Recognition of an Actinomycetes VOC family protein by a nanobody

A protein surface that mixes charged side chains, exposed backbone and nonpolar groups poses a problem of compensation: a binder must cover the nonpolar groups while replacing the water it strips from the polar ones. Here the surface belongs to a VOC family protein from Actinomycetes, and the binder is a nanobody. All structures, and all reported gains and losses, are computational estimates rather than measurements.

Target, possibly one domain of the protein: MTRGLHHIGYWVDNLDAAMAQASELLGVGPFTVLEHIDLGDFRFHGESSGDVSGDLNGDVPGEPATLEHTAAFAAWGPVLLELNVVHRIDPPELRAALGVAPGRVSHVAWTTDDLTAENAHMAAAGCPLLTTSVGGAVANWYGGGPLFGHPIEVHQPPEGVRRFWQSLFDAAP

Starting nanobody: EVQLVESGGGLVQTGDSLRLSCAASGSDIDKNRTAWFRQAPGKQRELVARVNIDGETDYADFAKVRFTISRDTAKQTVYLQMSSLRPEDTAVYYCAVQEYFFTYWGQGTQVTVSS

This is the structural model for those sequences.
């Protein structure tokens, strides 16, 4: 089964400027801006190389963490473009793990109906679990493994988030 | 559709207390995270306090000691109790409901703290 690219994200330092630049360069838009995205119970798994199995269903290792950010989304052909400005990150080790720097890819993402099975797939592929979130988003971030120099995000989106995603494609010219 | 109406703002003196209220409709605040943010003139909107779905709270550093967020789920109302107010607390205060990863905002209520 091919895992289809759902969206690609970029870290930016000025969201309005980045949206304007993306519109000029790529012809994308309209953007929808989500201020202060709610990640729910968001946890950092910086020590994922230990004895932890990566099993999210019965054992939830990881430390409470913060990634407070605002994101702008627009359709970019068959995928979504996401531009991210960071307001606050804790702990500092999480900032390093995510590779936050202006102009860099923040992540590539796909969706799944079974995040537990996907977590096992990512572990087998050498993509270590970096963060989990529950309650706001249902999504995990992983290291890019041998292929990517940036994280991978996998969503198991609730129906409301699926409708939001579709509305972005529907708004594209 | 989510609608949020803030009230309780006003002009107060340094050292006073003030309680802000936010009446929510179109969203069940037991099932969603709720928060207060504020925006001073010329500044970005910043988190003051949040109530998570499980009832745990998260506070900005400036608010940890002086402010308390709470909610009354029967009335679908979120509160911010502010004490020992300072001129630096002068801002428009916004109620927010966070459904999934979305944040919905009220119109805001002005709080002005004079010296």
């Amino acid at each position: 089964m091919t895992r289809g690219l759902h969206h690609i994200g970029y870290w930016v330092d000025n969201l309005d400027a980045a949206m304007a630049q993306a519109s000029e360069l790529l012809g994308v838009g309209p953007f929808t801006v989500l201020e202060h995205i709610d990640l729910g119970d968001f946890r950092f798994h910086g020590e994922s190389s230990g004895d932890v199995s990566g099993d999210l269903n019965g054992d939830v290792p990881g430390e409470p963490a913060t990634l407070e950010h605002t994101a702008a989304f627009a359709a970019w052909g068959p995928v979504l473009l996401e531009l991210n400005v960071v307001h606050r990150i804790d702990p500092p080790e999480l900032r390093a793990a995510l590779g936050v720097a202006p102009g860099r890819v923040s992540h590539v993402a796909w969706t799944t109906d079974d995040l537990t099975a996907e977590n096992a797939h990512m572990a087998a592929a050498g993509c270590p679990l970096l963060t989990t979130s529950v309650g706001g988003a249902v999504a995990n971030w992983y290291g890019g493994g041998p292929l990517f120099g940036h994280p991978i995000e996998v969503h198991q989106p609730p129906e409301g988030v699926r409708r939001f995603w579709q509305s972005l494609f529907d708004a594209a010219p | 559709e989510v609608q949020l109406v803030e009230s309780g703002g006003g002009l107060v003196q340094t050292g006073d207390s003030l309680r802000l209220s936010c009446a929510a409709s179109g969203s069940d605040i037991d099932k969603n995270r709720t928060a207060w943010f504020r925006q001073a003139p010329g500044k970005q909107r910043e988190l003051v306090a949040r109530v998570n779905i499980d009832g745990e709270t998260d506070y900005a550093d400036f608010a940890k000691v002086r402010f308390t967020i709470s909610r009354d789920t029967a009335k679908q109302t979120v509160y911010l109790q502010m004490s020992s107010l300072r001129p630096e607390d002068t801002a428009v205060y916004y109620c927010a409901v966070q459904e999934y990863f979305f944040t919905y905002w009220g119109q805001g209520t002005q709080v002005t703290v004079s010296s």

Numbering is sequential along each chain. Each variant is made from, and compared with, the incumbent, the best design so far. Changes always refer to the binder.

1. Asp58Gly + Tyr100Lys + Thr103Ile alters CDR2 and CDR3. The starting design has no reliable pose, so the old residues have no assignable partners. The binder ends up with weaker predicted binding. It too lacks a dependable pose, leaving no contacts to explain the result.

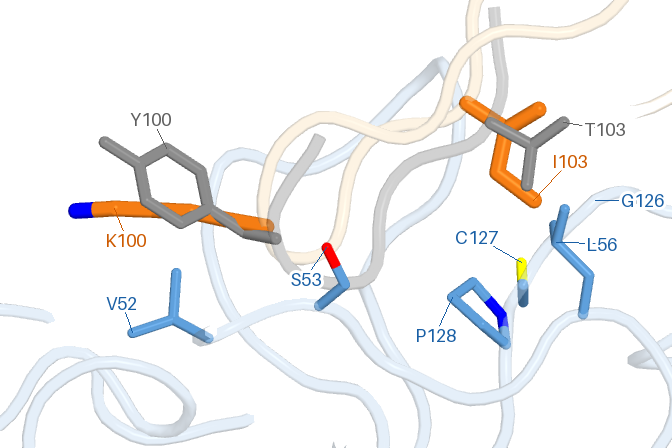
Tyr100Lys + Thr103Ile near target Val52, Leu56 and Cys127, with the old binder overlaid on the new pose; old side chains are gray, new ones orange and target residues blue. Only one of the repeated predictions is pictured each time, with dashes for its possible hydrogen bonds; the text counts only contacts that most of the models share.

2. Gln98His + Phe101Gly replaces CDR3 residues whose partners are likewise unknown. Per the model, the pair probably lowers affinity. The pose remains uncertain, and the starting design stays.

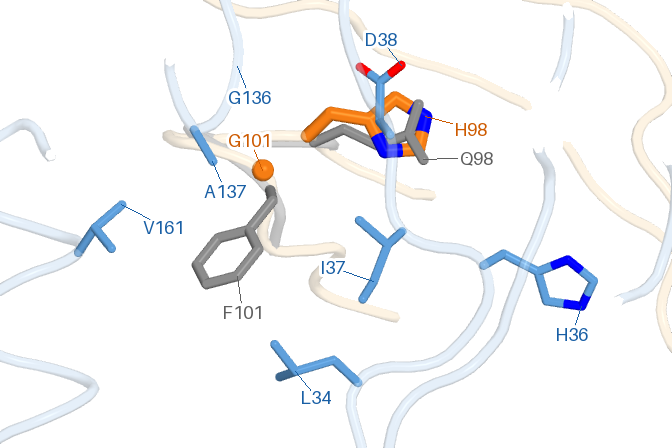
Gln98His + Phe101Gly near target Leu34, Asp38 and Val161.

3. Asp58Phe + Phe102Asn adds an aromatic ring to CDR2 and removes one from CDR3, again at positions without established contacts. The variant is predicted to underperform the incumbent. No trustworthy pose emerges to suggest why.

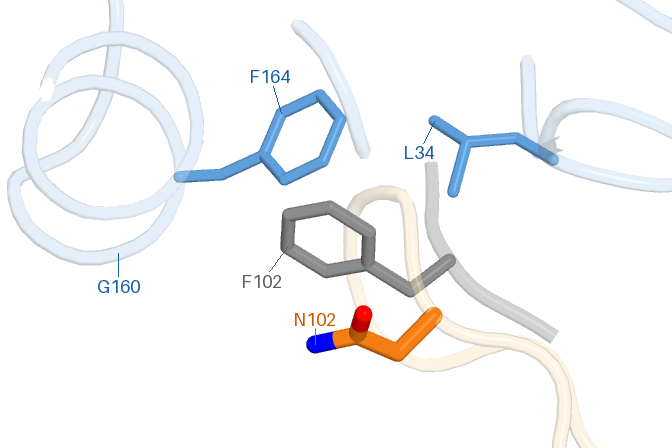
Phe102Asn near target Leu34, Gly160 and Phe164.

4. Tyr100Ser + Phe101Ile replaces neighboring CDR3 aromatics, neither with a known partner. This variant is expected to bind far more tightly and becomes the incumbent. A defined pose appears: Ser100 lies against target Gly136 and hydrogen-bonds to its backbone, while Ile101 meets target Leu34, Val161 and Phe164. Smaller side chains may let the loop settle onto this nonpolar patch, though neither change can be credited alone.

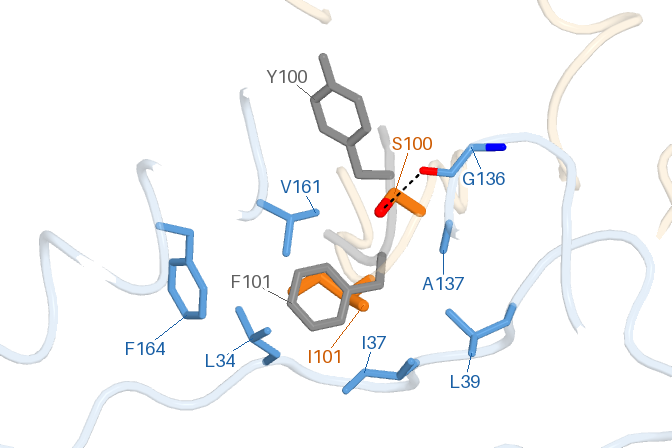
Tyr100Ser + Phe101Ile near target Leu34, Gly136, Val161 and Phe164.

5. Ile53Glu + Thr103Glu introduces acids into CDR2 and CDR3. Ile53 only grazes target Gly135, and Thr103 hydrogen-bonds to the backbone of target Glu35 and His36. Predicted binding ends up far worse, and the pose becomes unreliable. Repulsion is plausible, since the target carries Glu35, Asp38 and Asp41 along this stretch.

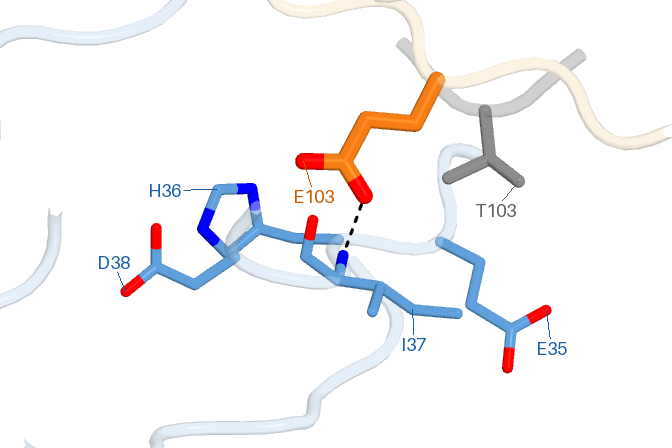
Thr103Glu beside target Glu35, His36 and Asp38.

6. Arg33Ile + Ile101Leu alters CDR1 and CDR3. Arg33 forms a salt bridge with target Asp38 and a hydrogen bond to the Leu39 backbone; Ile101 touches target Leu34, Val161 and Phe164. The model indicates higher affinity, and both changes are carried forward. Ile33 rests on target Asp38, Leu39 and Gly40, while Leu101 reaches Leu34, Ala137, Val161 and Trp165. Binder Arg45 and Arg50 lose salt bridges, but Arg50 gains a hydrogen bond to target Thr66, and Asn52 another to the Gly40 backbone. Closer fit apparently outweighs the lost ion pairs, which are often worth little when exposed to water.

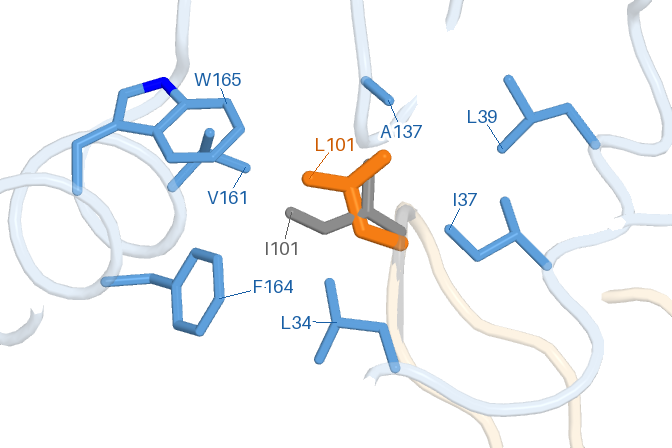
Ile101Leu among target Leu34, Ala137, Val161 and Trp165.

7. Ile53Pro + Thr103Lys replaces an isoleucine now resting on target Gly40 and the threonine bonded to the target's Glu35 and His36 backbone. The variant falls far below the incumbent in prediction, with no dependable pose. Proline may distort CDR2, but its effect cannot be separated from that of lysine.

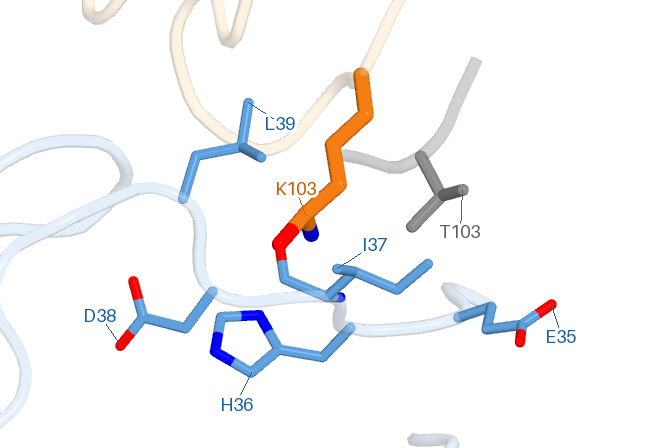
Thr103Lys beside target Glu35, His36 and Asp38.

8. Asn52Thr + Ile53Arg changes CDR2 residues that both touch target Gly40, with Asn52 also hydrogen-bonding to its backbone. Binding is expected to be much looser. No reliable pose remains; a long, charged arginine may fit poorly where isoleucine lies against bare backbone.

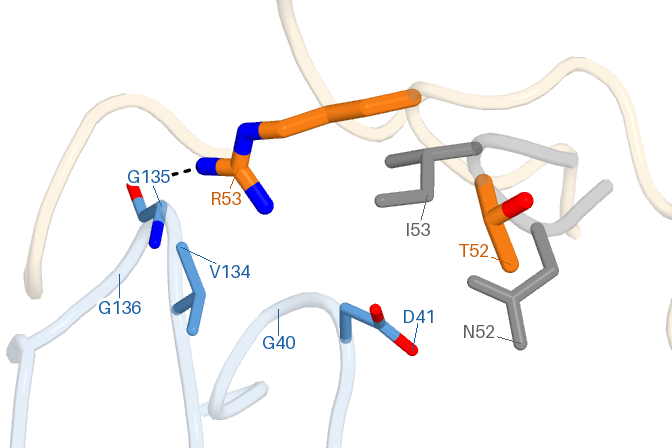
Asn52Thr + Ile53Arg near target Gly40, Asp41 and Gly135.

9. Ile53Leu + Asp58Gly reshapes the side chain on target Gly40 and removes an aspartate paired with target Arg88. The binder ends up far worse in the computation and loses its defined pose. The missing salt bridge, altered packing or glycine's flexibility could each contribute.

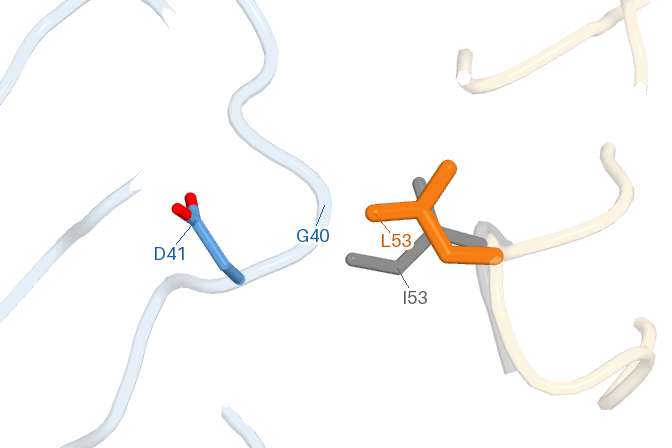
Ile53Leu near target Gly40 and Asp41, with the variant overlaid on the earlier pose.

10. Ser100Phe + Phe102Tyr + Thr103Gly alters CDR3, where Ser100 bonds to the target's Gly136 backbone, Phe102 covers target Leu34 and Phe164, and Thr103 bonds to the Glu35 and His36 backbone. According to the model, affinity probably drops sharply, and the pose is again uncertain. A ring at 100 may crowd the target, and tyrosine may push a hydroxyl into nonpolar surroundings.

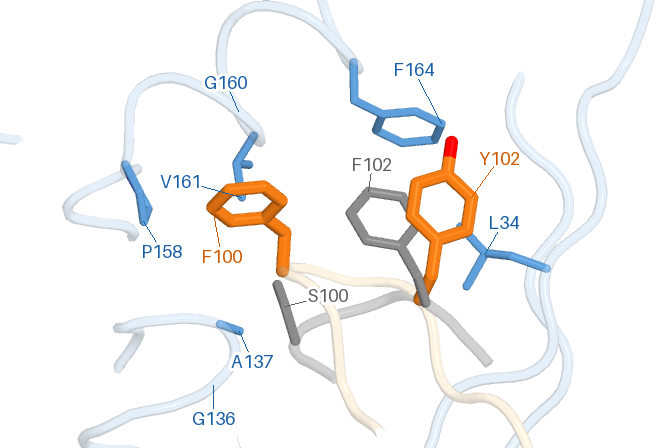
Ser100Phe + Phe102Tyr near target Leu34, Gly136 and Phe164.

11. Asn52Ser + Thr103Ile replaces residues that hydrogen-bond to target backbone, at Gly40 and at Glu35 and His36 respectively. The variant is computed to trail the incumbent by a wide margin. Disturbing both anchors together may be costly, but no reliable pose is available to check this.

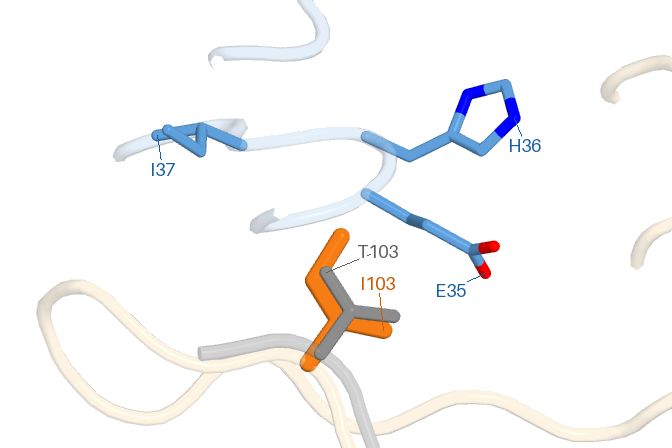
Thr103Ile near target Glu35, His36 and Ile37, with the variant overlaid on the earlier pose.

12. Asn52Leu + Thr103Lys replaces the same backbone-bonding residues. Tighter binding is predicted, and this variant becomes the incumbent. Leu52 covers target Gly40 without the hydrogen bond, while Lys103 lies along target His36 and keeps the bond to its backbone. Binder Gln98 gains a bond to the target's Asp38 backbone and Ile53 settles on Gly135, although Ile33 loses some packing. Lysine may suit this acidic neighborhood, which casts suspicion on the proline in variant 7.

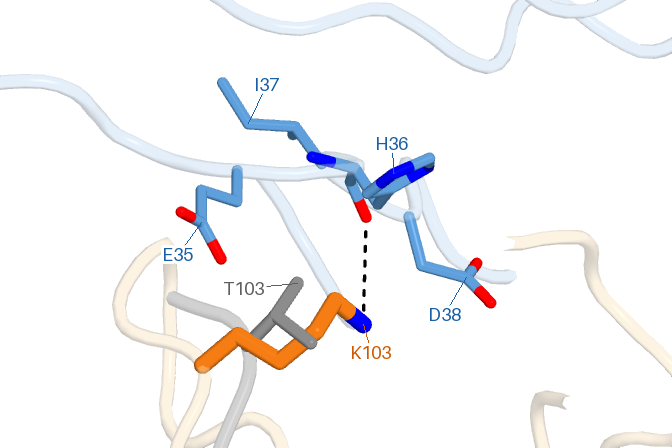
Thr103Lys beside target Glu35, His36, Ile37 and Asp38.

13. Ser100Glu + Leu101Ile changes a serine that now only brushes target Gly136, Pro158 and Val161, and a leucine that contacts Ala137 and Val161. Predicted binding ends up much worse. Glu100 presses on target Pro158 and Val161, Ile101 adds contact with Leu34, and binder Trp105 loses its hydrogen bond to target Glu35. The added packing and a regained salt bridge from binder Asp58 to target Arg88 may not repay the cost of dehydrating a carboxylate against nonpolar groups.

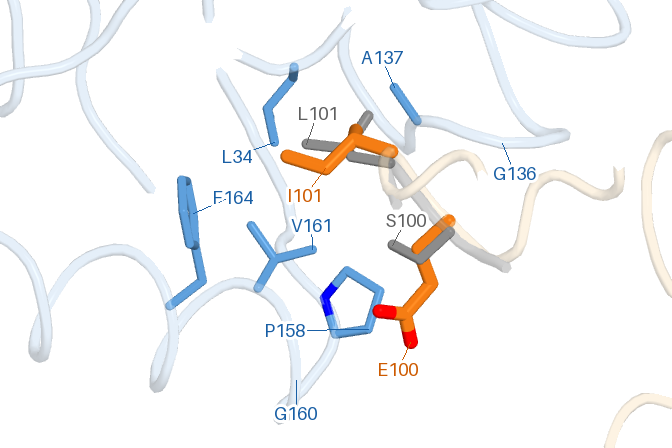
Ser100Glu + Leu101Ile near target Leu34, Ala137, Pro158 and Val161.

14. Ser100Asp + Lys103Thr replaces that lightly engaged serine and the lysine on target His36. The model suggests lower affinity, so the incumbent stands. Thr103 regains its backbone bonds, but Asp100 meets target Gly136 and Val161 with no charge partner. Binder Gln98 loses its backbone bond, and Arg50 approaches the like-charged target Arg88. An acid at 100 again looks unsuitable, although the reversion at 103 may share responsibility.

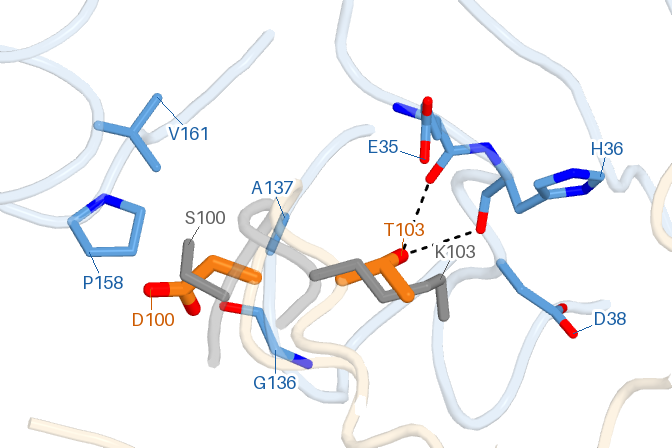
Ser100Asp + Lys103Thr near target Glu35, His36, Gly136 and Val161.

15. Leu52Phe + Leu101Asn replaces the leucine on target Gly40 and the one on Ala137 and Val161. The variant is predicted to underperform the incumbent severely and has no dependable pose. A polar amide probably suits the nonpolar patch poorly, and phenylalanine may be too bulky at 52.

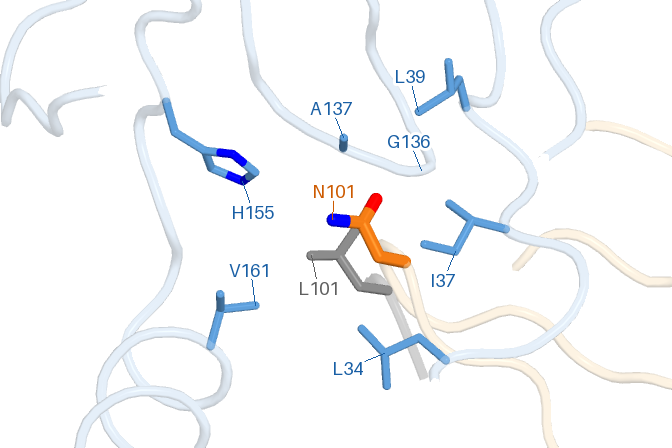
Leu101Asn near target Leu34, Ala137 and Val161, with the variant overlaid on the earlier pose.

16. Ile33Tyr + Leu52Gln changes residues resting on target Asp38 and Gly40, respectively. Far looser binding is expected. Tyr33 hydrogen-bonds to target Asp38, but Gln52 merely skims Asp41. Binder Phe102 leaves target Gly160, and Arg50 nears target Arg88 even as Asp58 pairs with it. The larger side chains may displace the binder enough to outweigh the new bonds.

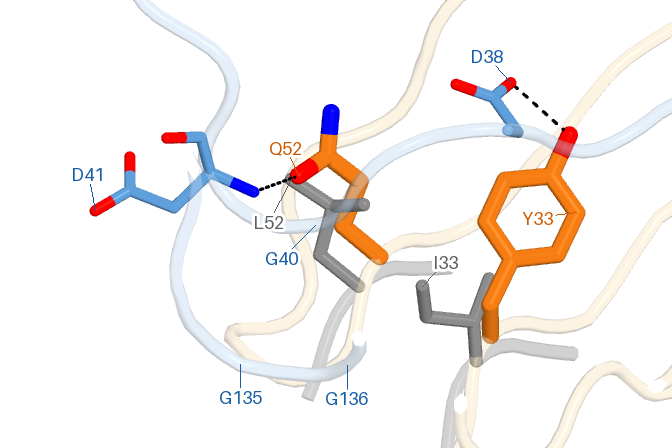
Ile33Tyr + Leu52Gln near target Asp38, Gly40 and Asp41.

17. Leu52Ser + Asp54Ser + Asp58Val remodels CDR2. Leu52 touches target Gly40, Asp54 has no steady partner, and Asp58 is only marginally in contact with target Arg88. The binder ends up with better predicted binding and becomes the incumbent. Ser52 and Ser54 hydrogen-bond to target Asp41, while Val58 brushes Thr66 and Arg88. Binder Glu56 pairs with target Arg43, despite lying near Asp41, and the Tyr59 backbone bonds to Arg88. Offering hydroxyls to Asp41 while shedding negative charge probably helps. Ser52 also appears in variant 11, so its value may depend on its companions.

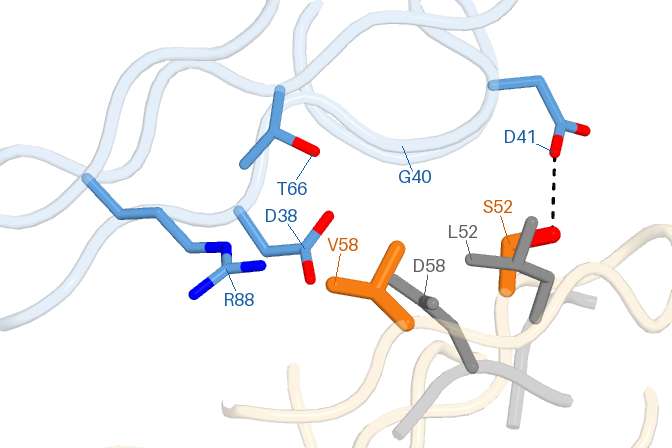
Leu52Ser + Asp58Val near target Gly40, Asp41, Thr66 and Arg88.

Variant 17 is the best design overall, with a confidently modelled interface and far better predicted binding than the start. It carries Arg33Ile + Asn52Ser + Asp54Ser + Asp58Val + Tyr100Ser + Phe101Leu + Thr103Lys.

Final nanobody: EVQLVESGGGLVQTGDSLRLSCAASGSDIDKNITAWFRQAPGKQRELVARVSISGETVYADFAKVRFTISRDTAKQTVYLQMSSLRPEDTAVYYCAVQESLFKYWGQGTQVTVSS

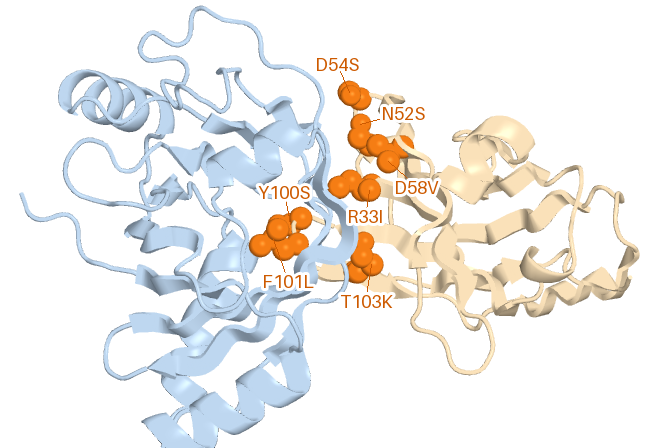
The final complex, with the target pale blue, the binder pale orange and side chains that differ from the start as orange spheres.

The predictions favor a binder that treats this site in two parts, though no change is tested alone. For the target's nonpolar patch of Leu34, Ala137, Val161 and Phe164, they favor leucine at binder position 101 and phenylalanine at 102, next to a small, neutral serine at 100. Along the polar stretch from target His36 to Arg43, they favor backbone hydrogen bonds from binder Gln98 and Lys103, a salt bridge from Arg50 to Asp38, hydroxyls at 52 and 54 for Asp41, and Glu56 opposite Arg43. Isoleucines at binder positions 33 and 53 supply compact packing, and framework Phe37 and Trp105 cover target His36.

The predictions disfavor variants with acids at binder positions 100 or 103, rings at 100, glycine or a polar residue at 101, or any tested replacement of Ile53 or Phe102. Added contacts appear to help only when their shape and polarity suit the surface they cover.